Researcher: The target is the chemotaxis protein CheW from Campylobacterales.

Target sequence: MNFNIEDLDSDDMDDELFTISDAQQYFFFKSGGDIYALDVENVSEMIEYQDISKIPMMLPYIKGVTNIRGSIITVIDLLQRFNLGETKIGKKTSLVVMDSIALVIDEVHDVNTIADEDIKETLDFGFKIEKRFIKNMARYNDTYIAILNCDEVLNIDEISKIEGTS

Starting minibinder: GKKEVIRKIKLAIRLLERSKQNFKTVNLYYLFYRFKNKDYKKYAKAKYRAEEKIIKVEIALIQLLKELEALN

Modeller: The structures and binding effects are all predicted rather than measured, and may be mistaken.

Researcher: Consider F35I/R49F in the binder. Is it predicted to raise, lower, or preserve binding?

Modeller: Roughly preserve it, so the starting design remains the parent sequence. I35 keeps phenylalanine's contacts with target I47 and V108 but trades E48 for M46, while F49 rests on target L17 as arginine did. Binder N27 and R34 gain hydrogen bonds to the target backbone, without evident benefit.

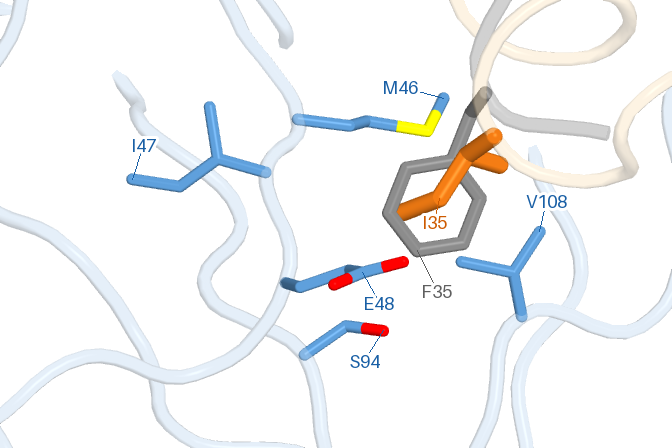
F35I beside target M46, I47, E48 and V108, with the old side chain gray, the new one orange and target residues blue. In every panel, a dashed line is a polar contact in that particular model; the text goes by what most predictions agree on, which may be fewer bonds.

Researcher: What's the verdict on K42M/Y43Q/L64V?

Modeller: Unfavourable, with weaker predicted binding. In the parent sequence, Y43 lies against target F18 and L64 against target I5, while K42 has no stable partner. Shrinking two packing side chains may be the cost, but the variant cannot be placed reliably, so its contacts are unknown.

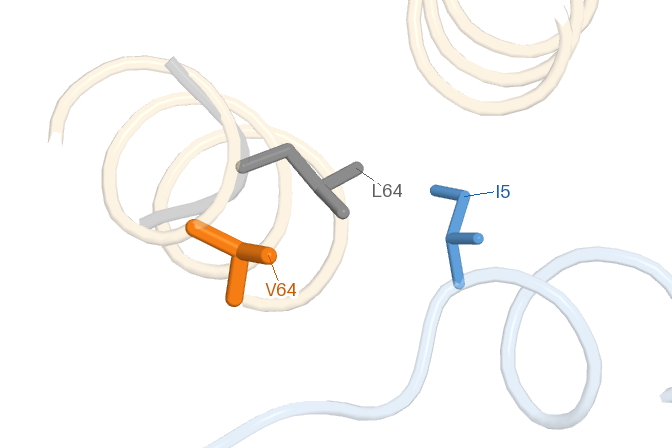
L64V near target I5, with the variant laid onto the earlier design's pose.

Researcher: Classify the expected effect of N22R/K24I/L28I on affinity: enhancing, neutral, or detrimental?

Modeller: Enhancing, and this becomes the parent sequence. I24 adds target V40 to lysine's contact with E41. I28 loses target F27 but keeps V40, V43, M46 and V111. R22 grazes target S21 and D22, where asparagine had no lasting contact. Extra packing or a positive charge near an acidic surface could help, but no change is isolated.

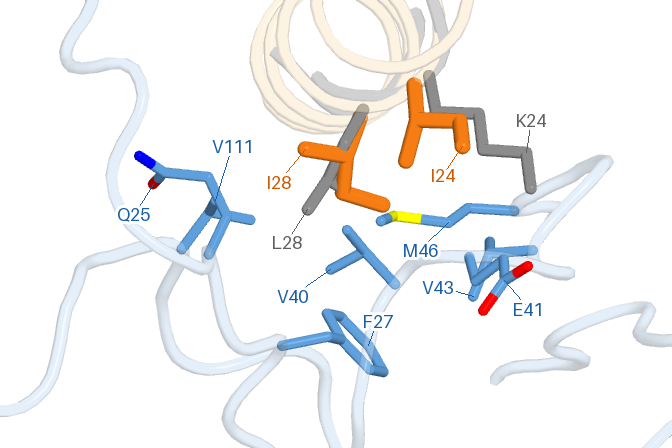
L28I and K24I among target F27, V40, E41, V43, M46 and V111.

Researcher: Does T25V/I28A improve complementarity at the interface?

Modeller: Yes, modelled binding improves, and both changes carry forward. V25 replaces threonine's hydroxyl with a methyl and reaches target I20 and S21 as well as Q25. A28 keeps target V40 and regains F27, giving up V43, M46 and V111. The smaller residue may let the first helix settle more comfortably, or valine may supply the gain.

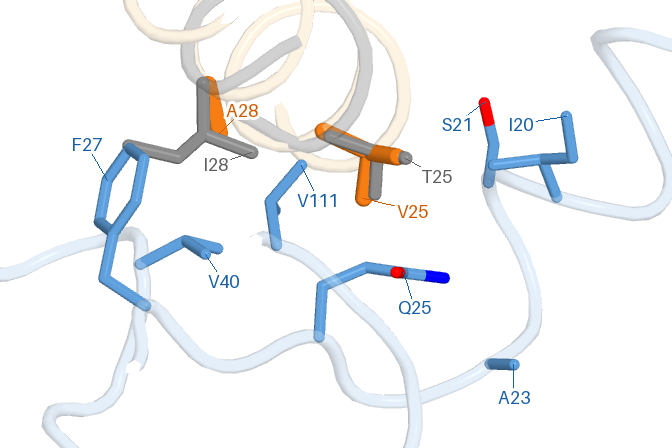
I28A and T25V with target I20, S21, Q25, F27 and V40.

Researcher: Consider R22N/I24K/R34Y. Should binding rise, fall, or hold?

Modeller: It is predicted to fall sharply. In the parent sequence, R22 now forms salt bridges with target D12 and D14, R34 pairs with target E45, and I24 touches target E41. Removing both arginines plausibly costs attraction to these acidic patches, though the variant has no dependable pose to confirm it.

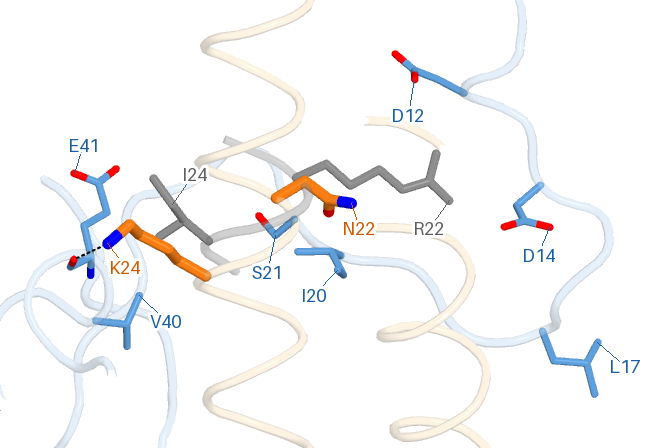
R22N and I24K with target D12, D14, S21, V40 and E41.

Researcher: What's the verdict on Q21R/K36M/A46L?

Modeller: Unfavourable: computed binding weakens. R21 gains a salt bridge to target E41, and L46 meets target D15 and L17. M36 still touches target V108 but loses the hydrogen bond to its backbone, which a methionine side chain cannot donate. That may outweigh the gains, although binder A28, R34 and V57 also lose contacts.

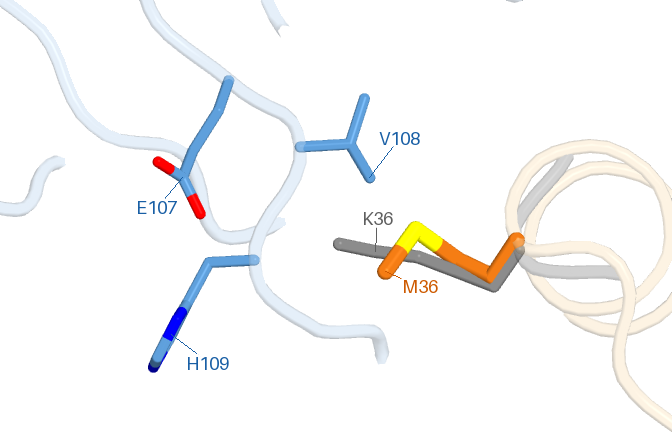
K36M beside target E107, V108 and H109.

Researcher: How would you classify Q21R/I24K: enhancing, neutral, or detrimental?

Modeller: Enhancing for predicted affinity, so both join the parent sequence. Where glutamine only brushed target S21, R21 hydrogen-bonds to its backbone and also touches target E41. K24 contacts that glutamate as isoleucine did. Both changes appeared in losing rounds, which suggests that their companions caused those losses.

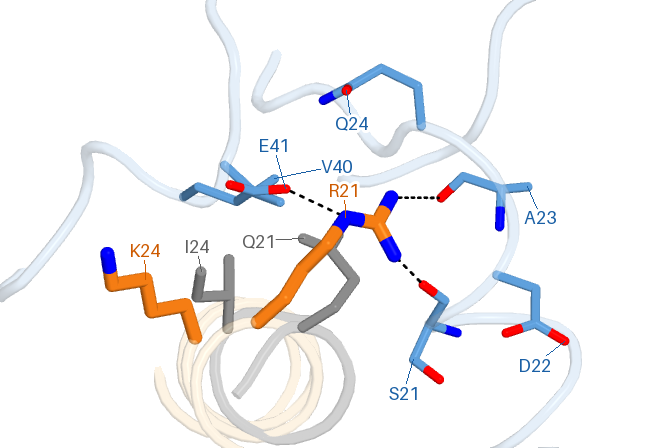
Q21R and I24K near target S21, D22, V40 and E41.

Researcher: Does K8N/L15V/R18H improve the fit to the target?

Modeller: No, predicted binding worsens. N8 loses lysine's contact with target I5, V15 keeps target D9 but no longer reaches L8, and H18 loses arginine's salt bridge to target D9. Binder R7 also parts from target E6. The shorter side chains seem unable to span the gap to the target's N-terminal helix.

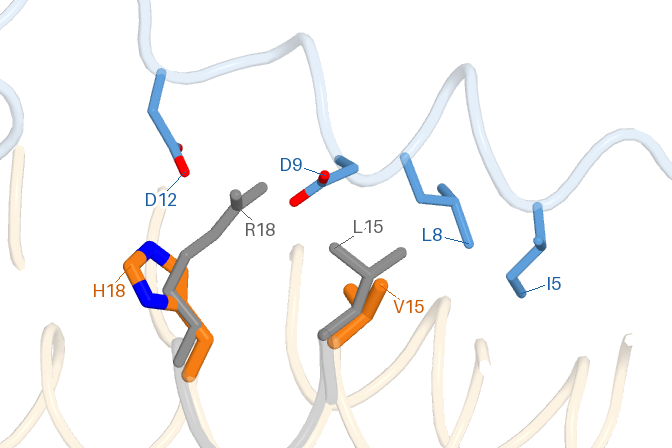
L15V and R18H with target I5, L8, D9 and D12.

Researcher: Consider R49M/K56M. Does it raise, lower, or preserve modelled binding?

Modeller: Lowers it. Position 49 only skims the target before and after, and M56 lies on target F3 and L8 just as lysine did, so the direct contacts explain little. Binder L11 and A60 lose some packing, but another plausible cost is removing two positive charges near a very acidic stretch.

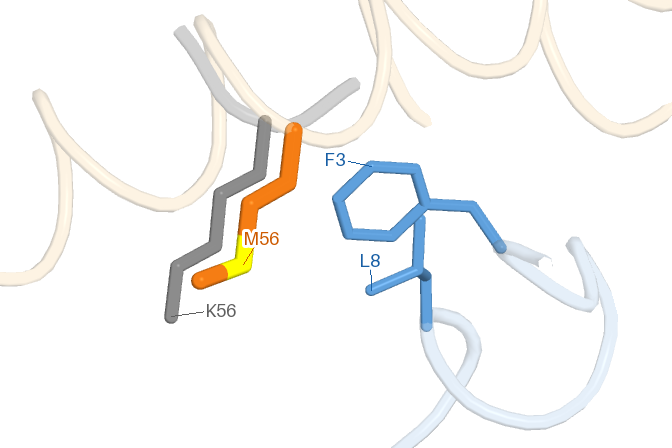
K56M beside target F3 and L8.

Researcher: What's the verdict on L31S/K56R?

Modeller: Favourable: predicted binding improves, and both are kept. S31 exchanges leucine's packing against target E45 and M46 for a hydrogen bond to the M46 backbone, and binder N27 gains one to the backbone of target S44. A small polar residue may suit this strand's exposed backbone. R56 keeps target L8, loses F3 and forms a salt bridge with D11, so either change could be responsible.

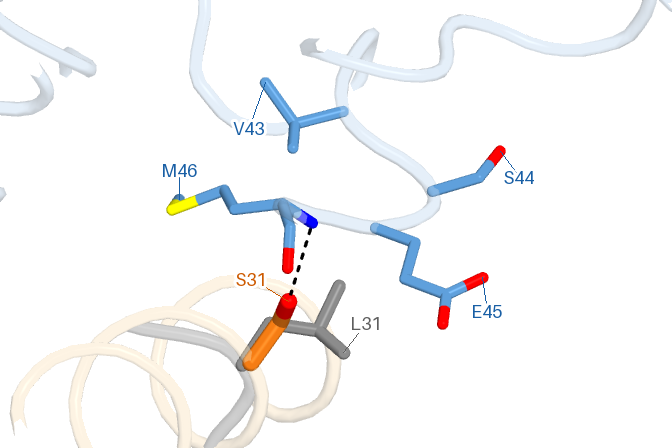
L31S alongside target V43, S44, E45 and M46.

Researcher: Classify K24G/A28S/R49E for predicted affinity: enhancing, neutral, or detrimental?

Modeller: Strongly detrimental. G24 gives up most of lysine's contact with target E41, and glycine tends to destabilise helices. E49 has no stable partner and puts negative charge where arginine skirted target D15. S28 still touches target V40 and adds hydrogen bonds to the V40 and V43 backbone, but these do not rescue the combination.

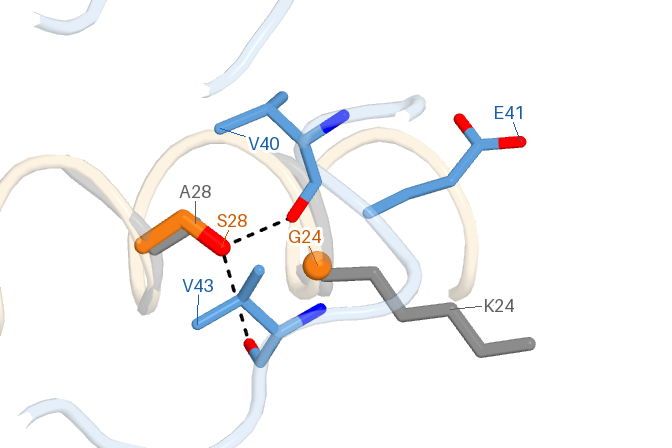
A28S and K24G with target V40, E41 and V43.

Researcher: Does R18K/Y29F/L61Y improve complementarity?

Modeller: Yes, computed binding improves, making this the parent sequence. F29 loses tyrosine's hydrogen bond to target Q25 but stays against I20, Q25 and V111, so the hydroxyl looks dispensable. K18 keeps the salt bridge to target D12 but not D9, and position 61 remains off the interface. The gain may be indirect, since binder V26, A50 and A60 pick up contacts with target I20, F18 and F3, respectively.

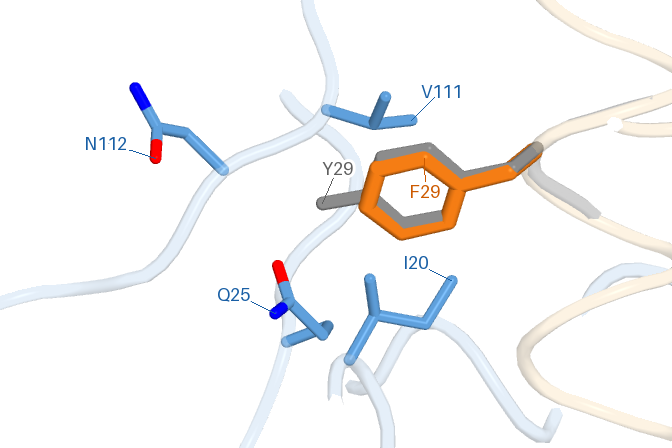
Y29F among target I20, Q25, V111 and N112.

Researcher: Consider S31M/K53Y. Is it expected to raise, lower, or preserve binding?

Modeller: Lower it. M31 lies along target V43, S44 and E45, but the hydrogen bonds from binder positions 27 and 31 to that strand disappear. Y53 keeps lysine's contacts with target L8 and adds M13, yet loses the salt bridge to D12. The added packing apparently fails to repay those polar interactions.

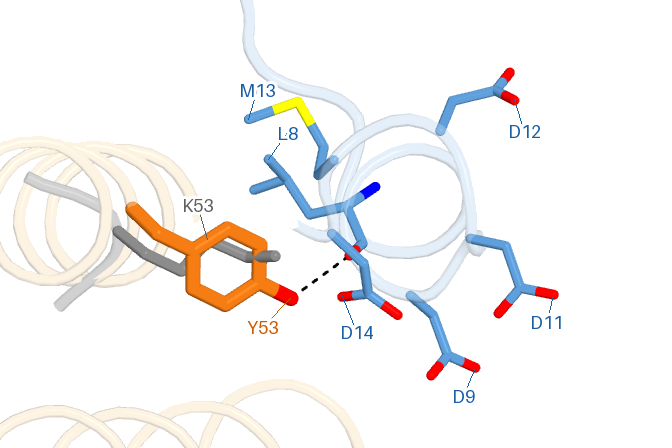
K53Y near target L8, D12 and M13.

Researcher: What's the verdict on V26L/A46L?

Modeller: Neutral. Predicted binding is about the same, and the parent sequence stays. L26 touches target S21 instead of I20, and L46 only grazes target L17, where alanine packed. Binder K18 and R22 lose their salt bridges to target D12, with R22 turning to target D22. The extra bulk seems merely to rearrange contacts.

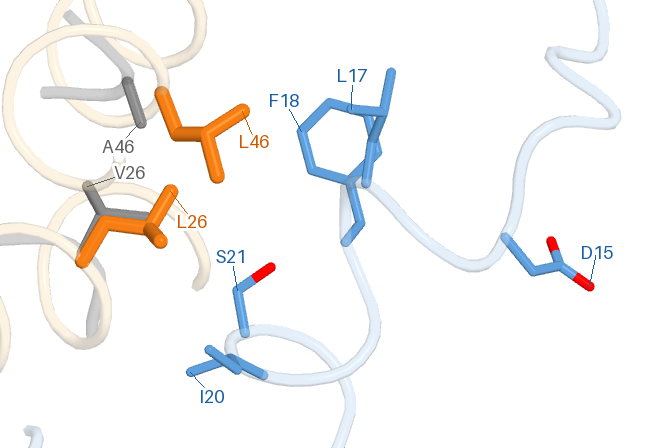
V26L and A46L with target L17, F18, I20 and S21.

Researcher: Classify A46N/Q63L: enhancing, neutral, or detrimental?

Modeller: Detrimental to modelled affinity. L63 reaches target F3, where glutamine only brushed N2. However, N46 retains little of alanine's contact with target L17, binder K42 and Y43 lose that leucine too, and binder F29 leaves target I20. A polar amide may be a poor neighbour for this hydrophobic patch.

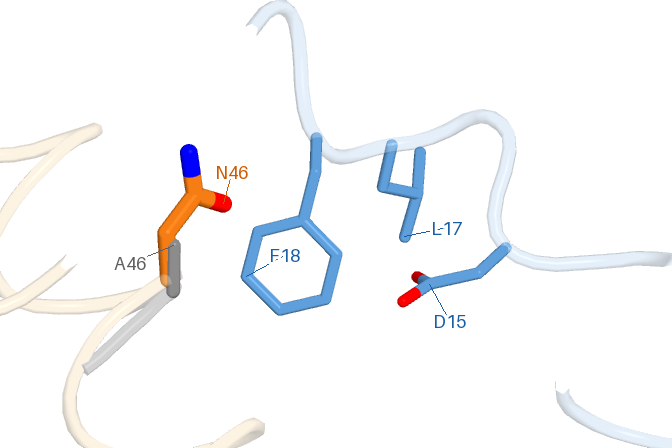
A46N beside target D15, L17 and F18.

Researcher: Does F29W/F32A improve the fit at the interface?

Modeller: No, predicted binding is far worse. F32 covers target M46, V108, D110 and V111, a surface that alanine scarcely reaches. W29 keeps target I20 and V111 but trades Q25 for L17, while binder V25, V26 and A28 lose contacts. The missing ring probably leaves a gap, and tryptophan may also displace its neighbours.

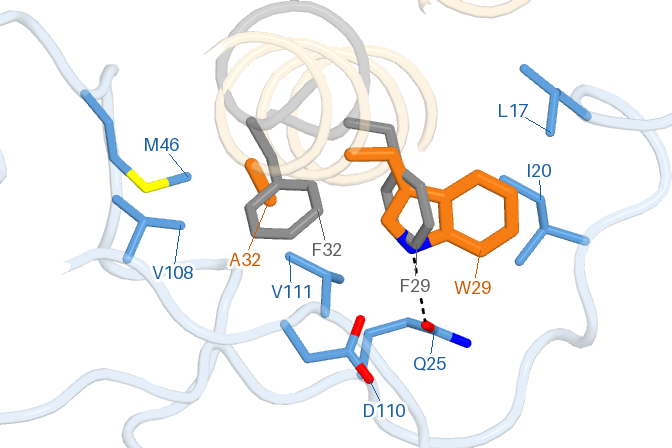
F29W and F32A among target L17, I20, Q25, M46, V108 and V111.

Researcher: Which design is best overall?

Modeller: The parent sequence from round twelve, predicted to bind far better than the start. It carries R18K/Q21R/N22R/T25V/L28A/Y29F/L31S/K56R/L61Y, with position 24 back at lysine.

Final sequence: GKKEVIRKIKLAIRLLEKSKRRFKVVNAFYSFYRFKNKDYKKYAKAKYRAEEKIIRVEIAYIQLLKELEALN

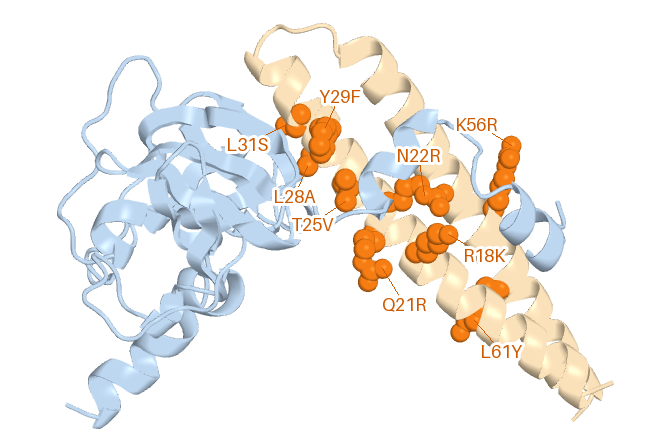
The whole final complex, with the target pale blue, the binder pale orange and side chains that differ from the start as orange spheres.

Researcher: What does this target want from a binder?

Modeller: The predictions favour a hydrophobic centre on the binder's first helix: compact V25 and A28 against target V40, and phenylalanines at 29 and 32 over target I20, M46, V108 and V111. Position 35 appears to accept phenylalanine or isoleucine. Around that centre, they favour side chains that hydrogen-bond to the target's strand backbone, namely binder N27, S31 and K36.

The target's N-terminal region appears to want both packing and positive charge. Binder L11, L15, A60 and L64 cover target F3, I5 and L8, and nonpolar A46 meets target L17. Basic binder residues at 7, 18, 22, 49 and 53 pair with target E6, D12 and D15, and a basic residue also seems preferred at 56.

The predictions disfavour stripping those charges, shortening the side chains facing target I5 and L8, putting glycine at binder position 24 or asparagine at 46, bulk at 31, and removing the ring at 32. Every round combines changes, so each single-position preference is an inference.